Mutations in a Minibinder Against a Thiol Peroxidase

The target is a thiol peroxidase from Carnobacteriaceae.

Target sequence: MYVTRLLKKYLLLGEQPILHEMAPNFNGVTSKGDAISLEQLKGKVTIISVIPNINTPVCDMQTRAFNKQVSELNDVTLVTVAKNTPEEFNNWCASKGVDMIMLPDIEKNFGMAYGIVMDELDVLARSVFVIDKEGRLAYIEIVPKMTQEPDYEKALEVAKELVG

Starting binder sequence: QQQQQGGGRRRRINDALDYAEDLAEILAMYIWQRINAFFKRLLKRLSGRQRRRARRAQFRAHEAVQRPFIRFRNFLERIRAAQ

All structures and binding effects described here are computed predictions, not experimental findings.

Round 1. Lys40Arg/Phe59Gly alters the starting binder, the first reference, in which Lys40 grazes target Asn91 and Phe59 rests against target Lys96. Modelled in complex with the target, the variant is seemingly a stronger binder, and it becomes the reference. Both new residues make only marginal contact, but binder His62 now meets target Asn55, and binder Glu63 loses both its proximity to target Asp60 and its salt bridge to target Lys96. Reduced repulsion may help, although neither mutation can be credited alone.

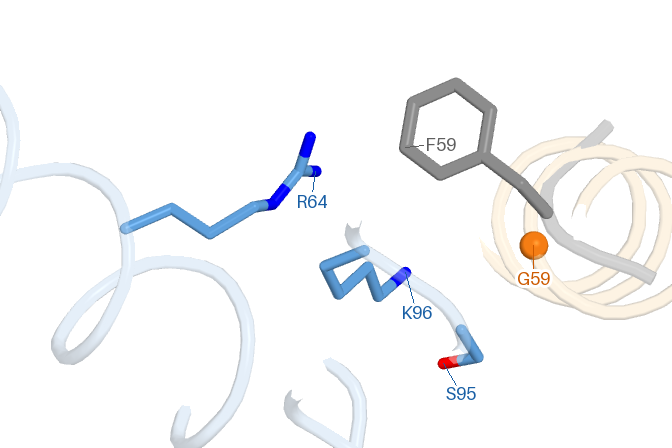
Phe59Gly is shown with the old side chain in gray, the new in orange, and target Arg64, Ser95 and Lys96 in blue. Only one of the repeated predictions is pictured each time, with dashes for its possible hydrogen bonds; some don't hold up in repeat predictions, and the text doesn't count them.

Round 2. Glu63Pro replaces a second-helix residue that pairs with target Arg64. In this variant, the predicted interaction is greatly weakened. Pro63 has no lasting target contact, and binder Arg55 and His62 lose packing. Proline probably both removes a useful charge and disturbs the helix.

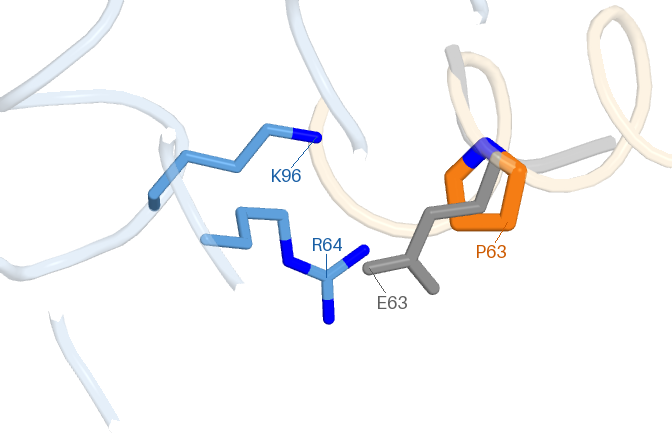
Glu63Pro is shown with target Arg64 and Lys96.

Round 3. Glu63Asp shortens the same partner of target Arg64. For the binder carrying it, the computed association is favored over the reference, and the mutation is kept. Asp63 forms salt bridges with both target Arg64 and Lys96, which plausibly outweighs its closeness to the like-charged target Asp60.

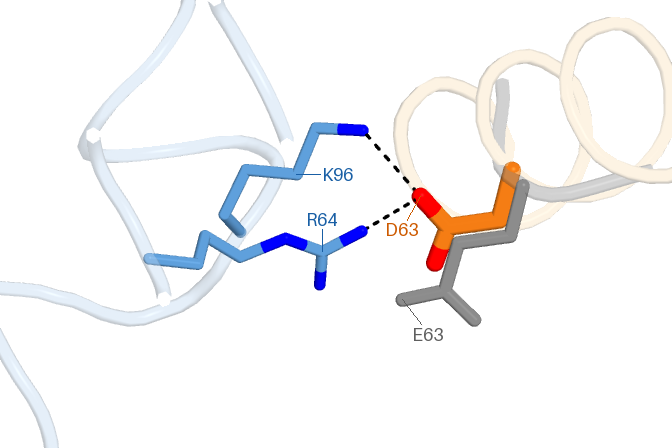
Glu63Asp is shown with target Arg64 and Lys96.

Round 4. Asp22Leu/Arg56Lys/Gly59Tyr/Arg73Ala spans both helices. Binder Asp22 hydrogen-bonds to target Thr147 and the Leu6 backbone, binder Arg73 bonds to target Glu149 and the Thr147 backbone, and the other two positions brush target Ser95. The variant is predicted to bind far less avidly than the reference. No reliable placement on the target emerges, so the removal of two polar anchors is only a suspected cause.

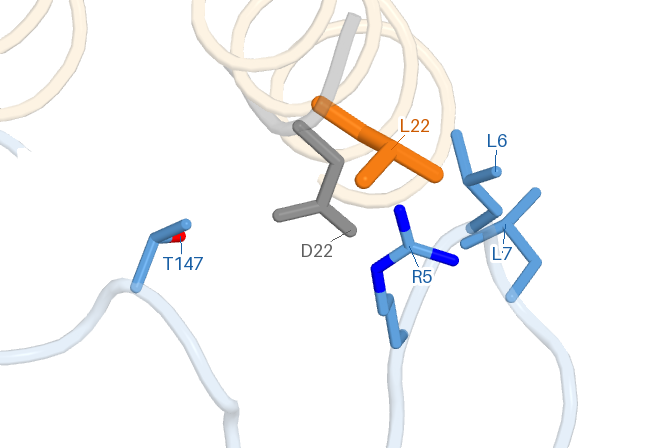
Asp22Leu is overlaid on the reference pose beside target Arg5, Leu6, Leu7 and Thr147.

Round 5. Glu25Lys reverses the charge of a first-helix residue lying against target Thr56, Pro57 and Thr147. The predicted consequence is that binding worsens sharply. The complex cannot be modelled with confidence. Target Pro57 and Val58 begin a helix, where exposed backbone amides generally suit an acid and may disfavor lysine.

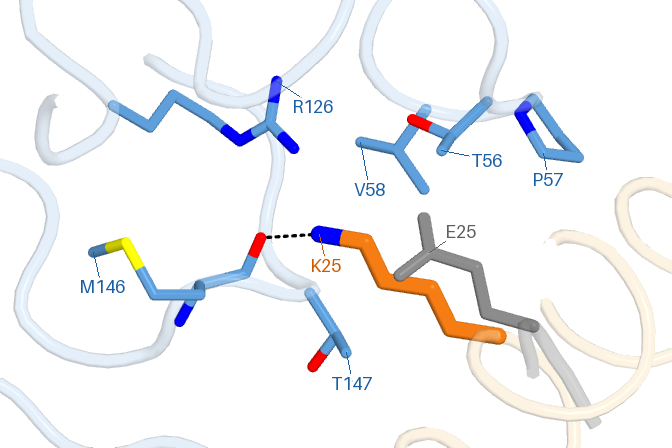
Glu25Lys is shown with target Thr56, Pro57, Val58, Arg126 and Thr147.

Round 6. Asp22Glu/Phe69Asn lengthens the acid bonded to target Leu6 and Thr147 and replaces a ring covering target Pro57 and Val58. In the modelled complex, this variant appears a much weaker binder. Glu22 keeps the backbone bond to target Leu6 but loses the bond to Thr147, while Asn69 reaches only target Pro57. Either altered bond geometry or reduced nonpolar cover could be responsible.

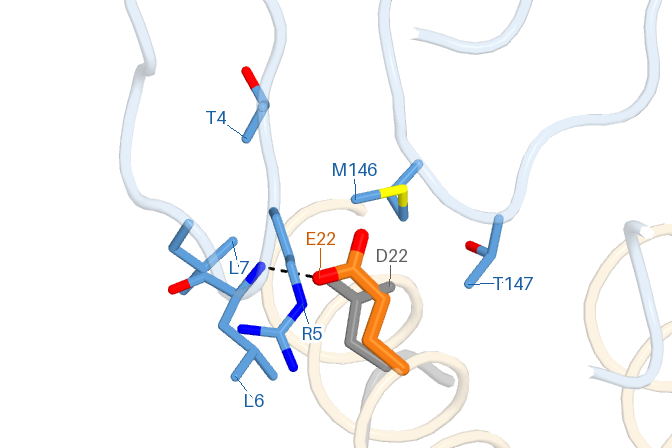
Asp22Glu is shown with target Arg5, Leu6 and Thr147.

Round 7. Glu25Asp shortens the acid lying against target Thr56, Pro57 and Thr147. The predicted interaction is strengthened, and the variant becomes the reference. Asp25 still touches target Thr147 and hydrogen-bonds to the Val58 backbone, suggesting that the shorter acid fits the start of that helix well. Elsewhere, binder Ala28 meets target Pro57 and binder Gln58 bonds to target Asn91, although binder Phe69 loses its packing.

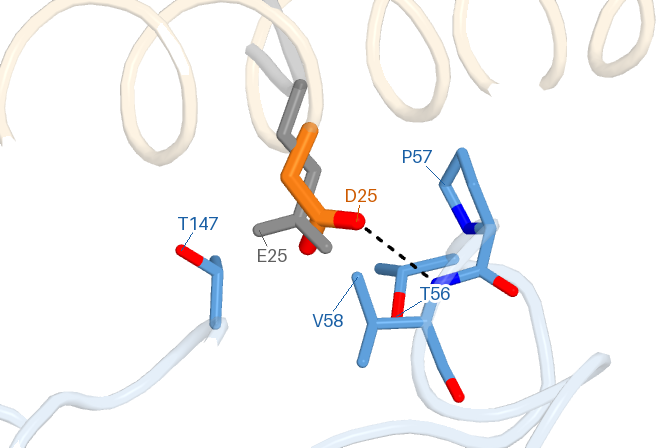
Glu25Asp is shown with target Thr56, Pro57, Val58 and Thr147.

Round 8. Glu21Ile/Gln66Val replaces a glutamate that skims target Thr147 and a glutamine that touches target Pro57 and hydrogen-bonds to Asp60. The computed association is on par with the reference, which stays in place. Ile21 remains marginal, and Val66 retains the packing without the bond. Renewed packing by binder Phe69 may offset the loss of that bond and of others from binder Asp25 and Arg73.

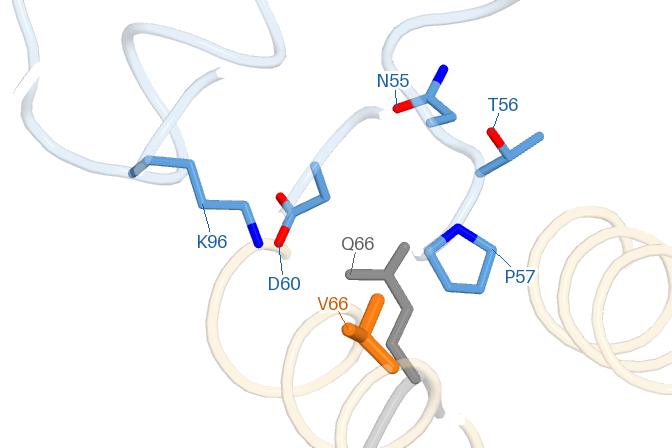
Gln66Val is shown with target Pro57, Asp60 and their neighbors.

Round 9. Glu21Asn/Ala28Glu/Arg40Leu/Phe69Leu changes four positions, of which only Ala28, against target Pro57, makes firm contact. The variant is expected to bind much less avidly than the reference. Glu28 still meets target Pro57 and binder Trp32 gains packing, but binder Asp25 loses its bond to target Val58. A larger, charged residue at position 28 may disturb this region, though the mutations cannot be separated.

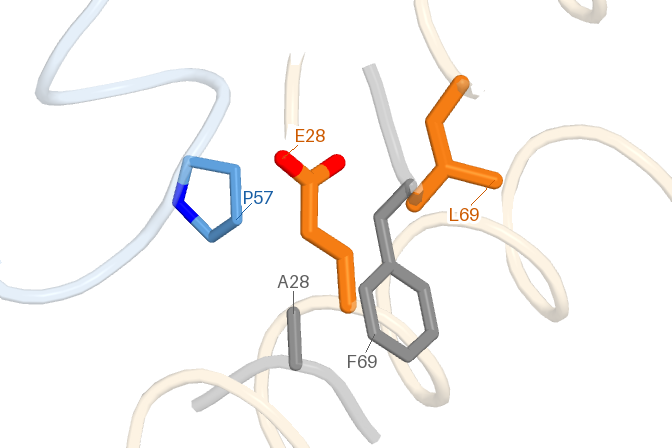
Ala28Glu and Phe69Leu are shown with target Pro57.

Round 10. Leu23Phe enlarges a first-helix residue that only just reaches target Leu6. The prediction is that binding holds, and the reference is retained. The ring makes equally slight contact, so its extra nonpolar surface apparently goes unused.

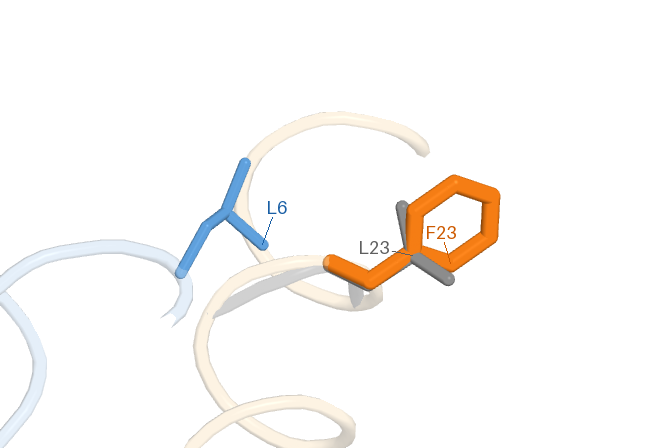
Leu23Phe is shown with target Leu6.

Round 11. Ile70Arg puts a charge on a second-helix position resting against target Pro57 and Met61. As modelled with the target, the variant seems a weaker binder. Arg70 still touches target Met61 but approaches target Arg64, and repulsion between the two arginines is a likely cost.

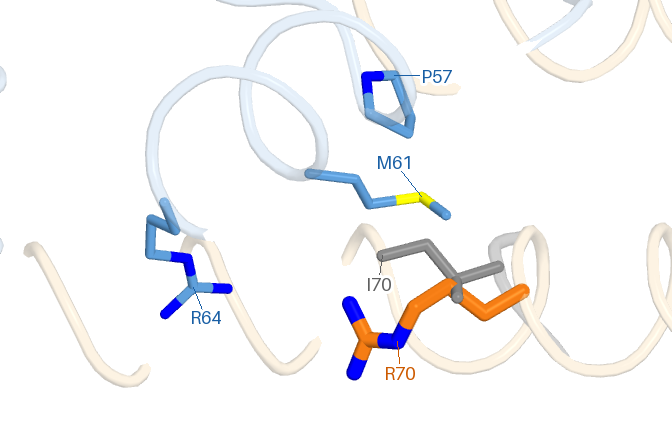
Ile70Arg is shown with target Pro57, Met61 and Arg64.

Round 12. His62Arg replaces a second-helix ring that contacts and hydrogen-bonds to both target Asn55 and Lys96. In this variant, the computed interaction is weakened. Arg62 instead lies against target Trp92 and bonds to Ser95, suggesting that it is too long for the site that histidine occupies.

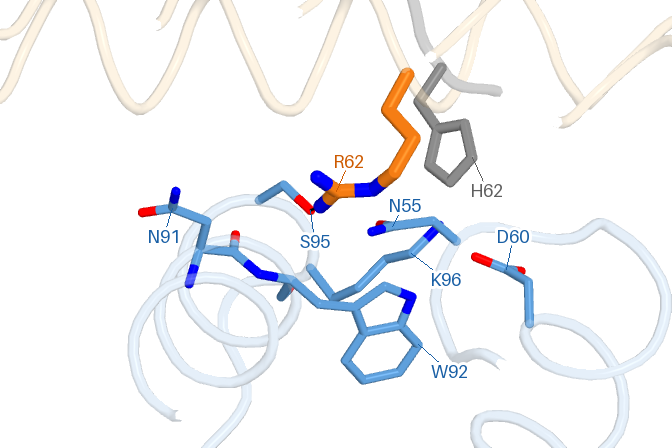
His62Arg is shown with target Asn55, Trp92, Ser95 and Lys96.

Round 13. Glu21Arg/Trp32Ile/Arg55Tyr/Gln66Val alters both helices. Binder Glu21 and Trp32 graze target Thr147 and Asn55, respectively. Binder Arg55 bonds to target Asn91 and touches Ala94 and Ser95, while binder Gln66 engages target Pro57 and Asp60. For this binder, the predicted association is favored over the reference, and all four mutations are kept. Arg21 hydrogen-bonds to the backbone and side chain of target Thr147 and reaches Gln148. Ile32 fits against target Asn55 and Thr56, Tyr55 covers target Asn91, Ala94 and Ser95, and Val66 preserves the glutamine's packing. Binder Asn36 also bonds to target Asn55, and binder Phe69 regains its contacts. Fuller use of marginal positions may explain the gain, but no single mutation is isolated.

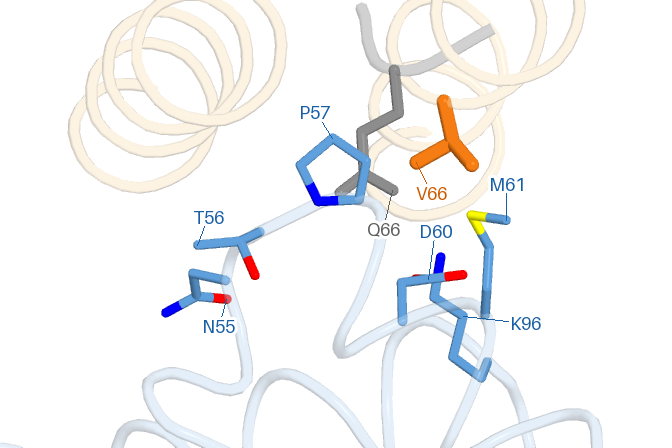
Gln66Val is shown with target Asn55, Thr56, Pro57, Asp60 and Met61.

Round 14. Ile70Thr places a smaller, more polar residue where isoleucine leans on target Met61. The variant is predicted to bind about as well as the reference and is not carried forward. Thr70 scarcely reaches the methionine, but binder Val66 now contacts it, perhaps in compensation.

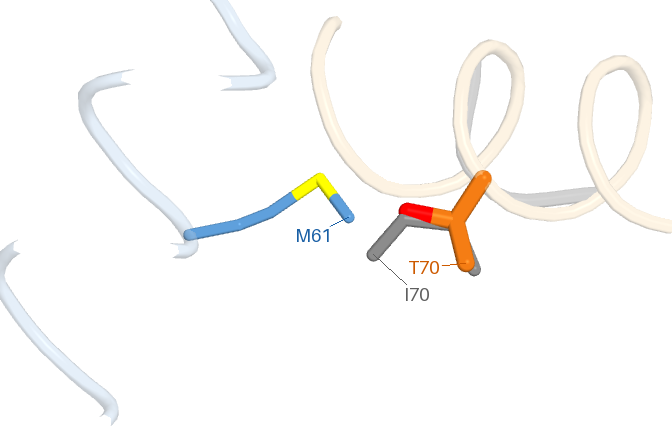
Ile70Thr is shown with target Met61.

Round 15. Arg21His replaces the residue that bonds to target Thr147 and touches Gln148. Binding is computed to hold, and arginine stays. His21 keeps the packing and side-chain bond with target Thr147, which suggests that arginine's further contacts are dispensable.

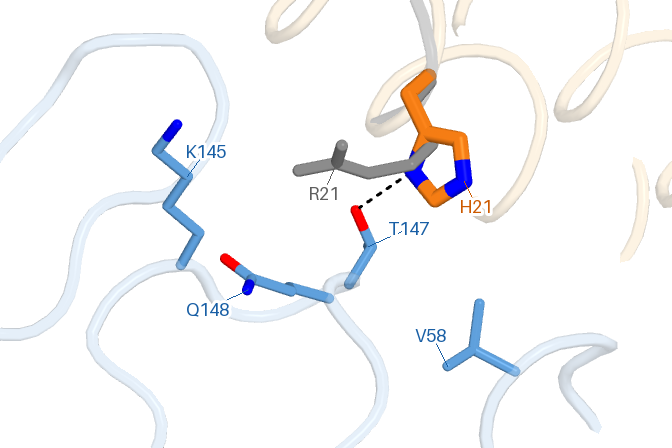
Arg21His is shown with target Lys145, Thr147 and Gln148.

Round 16. Tyr19Met exchanges a first-helix ring lying on target Leu6 and Leu7 for a flexible chain. Modelled in the complex, the variant is seemingly no different as a binder, and the reference stands. Met19 covers both leucines, so nonpolar contact probably suffices here. Binder Asp25 trades its bond to target Val58 for contact with Pro57 at no evident cost.

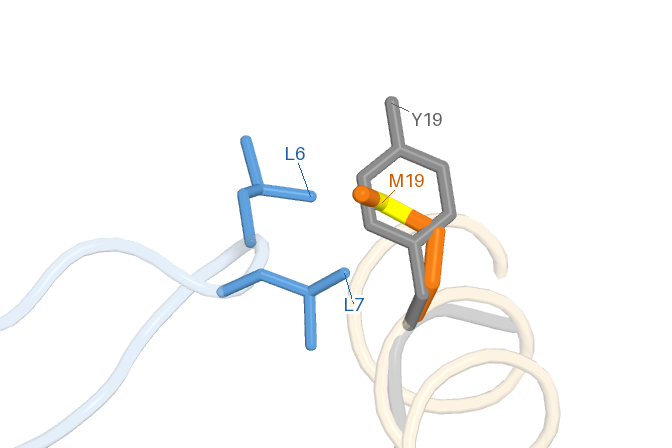
Tyr19Met is shown with target Leu6 and Leu7.

The best design is that of round 13, which carries Glu21Arg/Glu25Asp/Trp32Ile/Lys40Arg/Arg55Tyr/Phe59Gly/Glu63Asp/Gln66Val. Its interface is confidently modelled, and it is predicted to bind far better than the starting design.

Final binder sequence: QQQQQGGGRRRRINDALDYARDLADILAMYIIQRINAFFRRLLKRLSGRQRRRAYRAQGRAHDAVVRPFIRFRNFLERIRAAQ

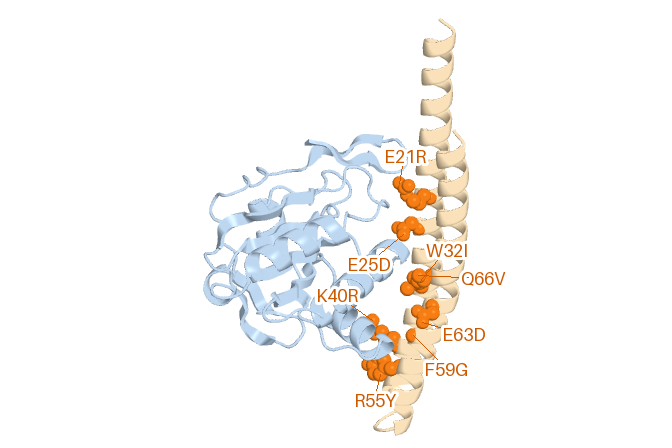
The final complex is shown with the target in pale blue, the binder in pale orange and the mutated side chains as orange spheres.

The predictions most clearly favor short acids at binder positions 25 and 63, the first facing the target Val58 backbone and the second pairing with target Arg64 and Lys96. Aspartate outperforms glutamate at both. Combined mutations suggest, less firmly, keeping binder Asp22 for target Leu6 and Thr147, and binder Arg73 for target Glu149. At position 21, either arginine or histidine supplies a hydrogen bond to target Thr147.

Around these polar contacts, the favored design sets nonpolar surface from binder positions 19 and 26 against target Leu6, and from positions 28, 66, 69 and 70 against the target patch of Pro57, Val58 and Met61. Binder Ile32 and Tyr55 extend the packing, and methionine at 19, phenylalanine at 23 and threonine at 70 are tolerated. The predictions disfavor lysine at 25, proline at 63, and arginine at 62 or 70, and they may also disfavor a larger, charged residue at 28.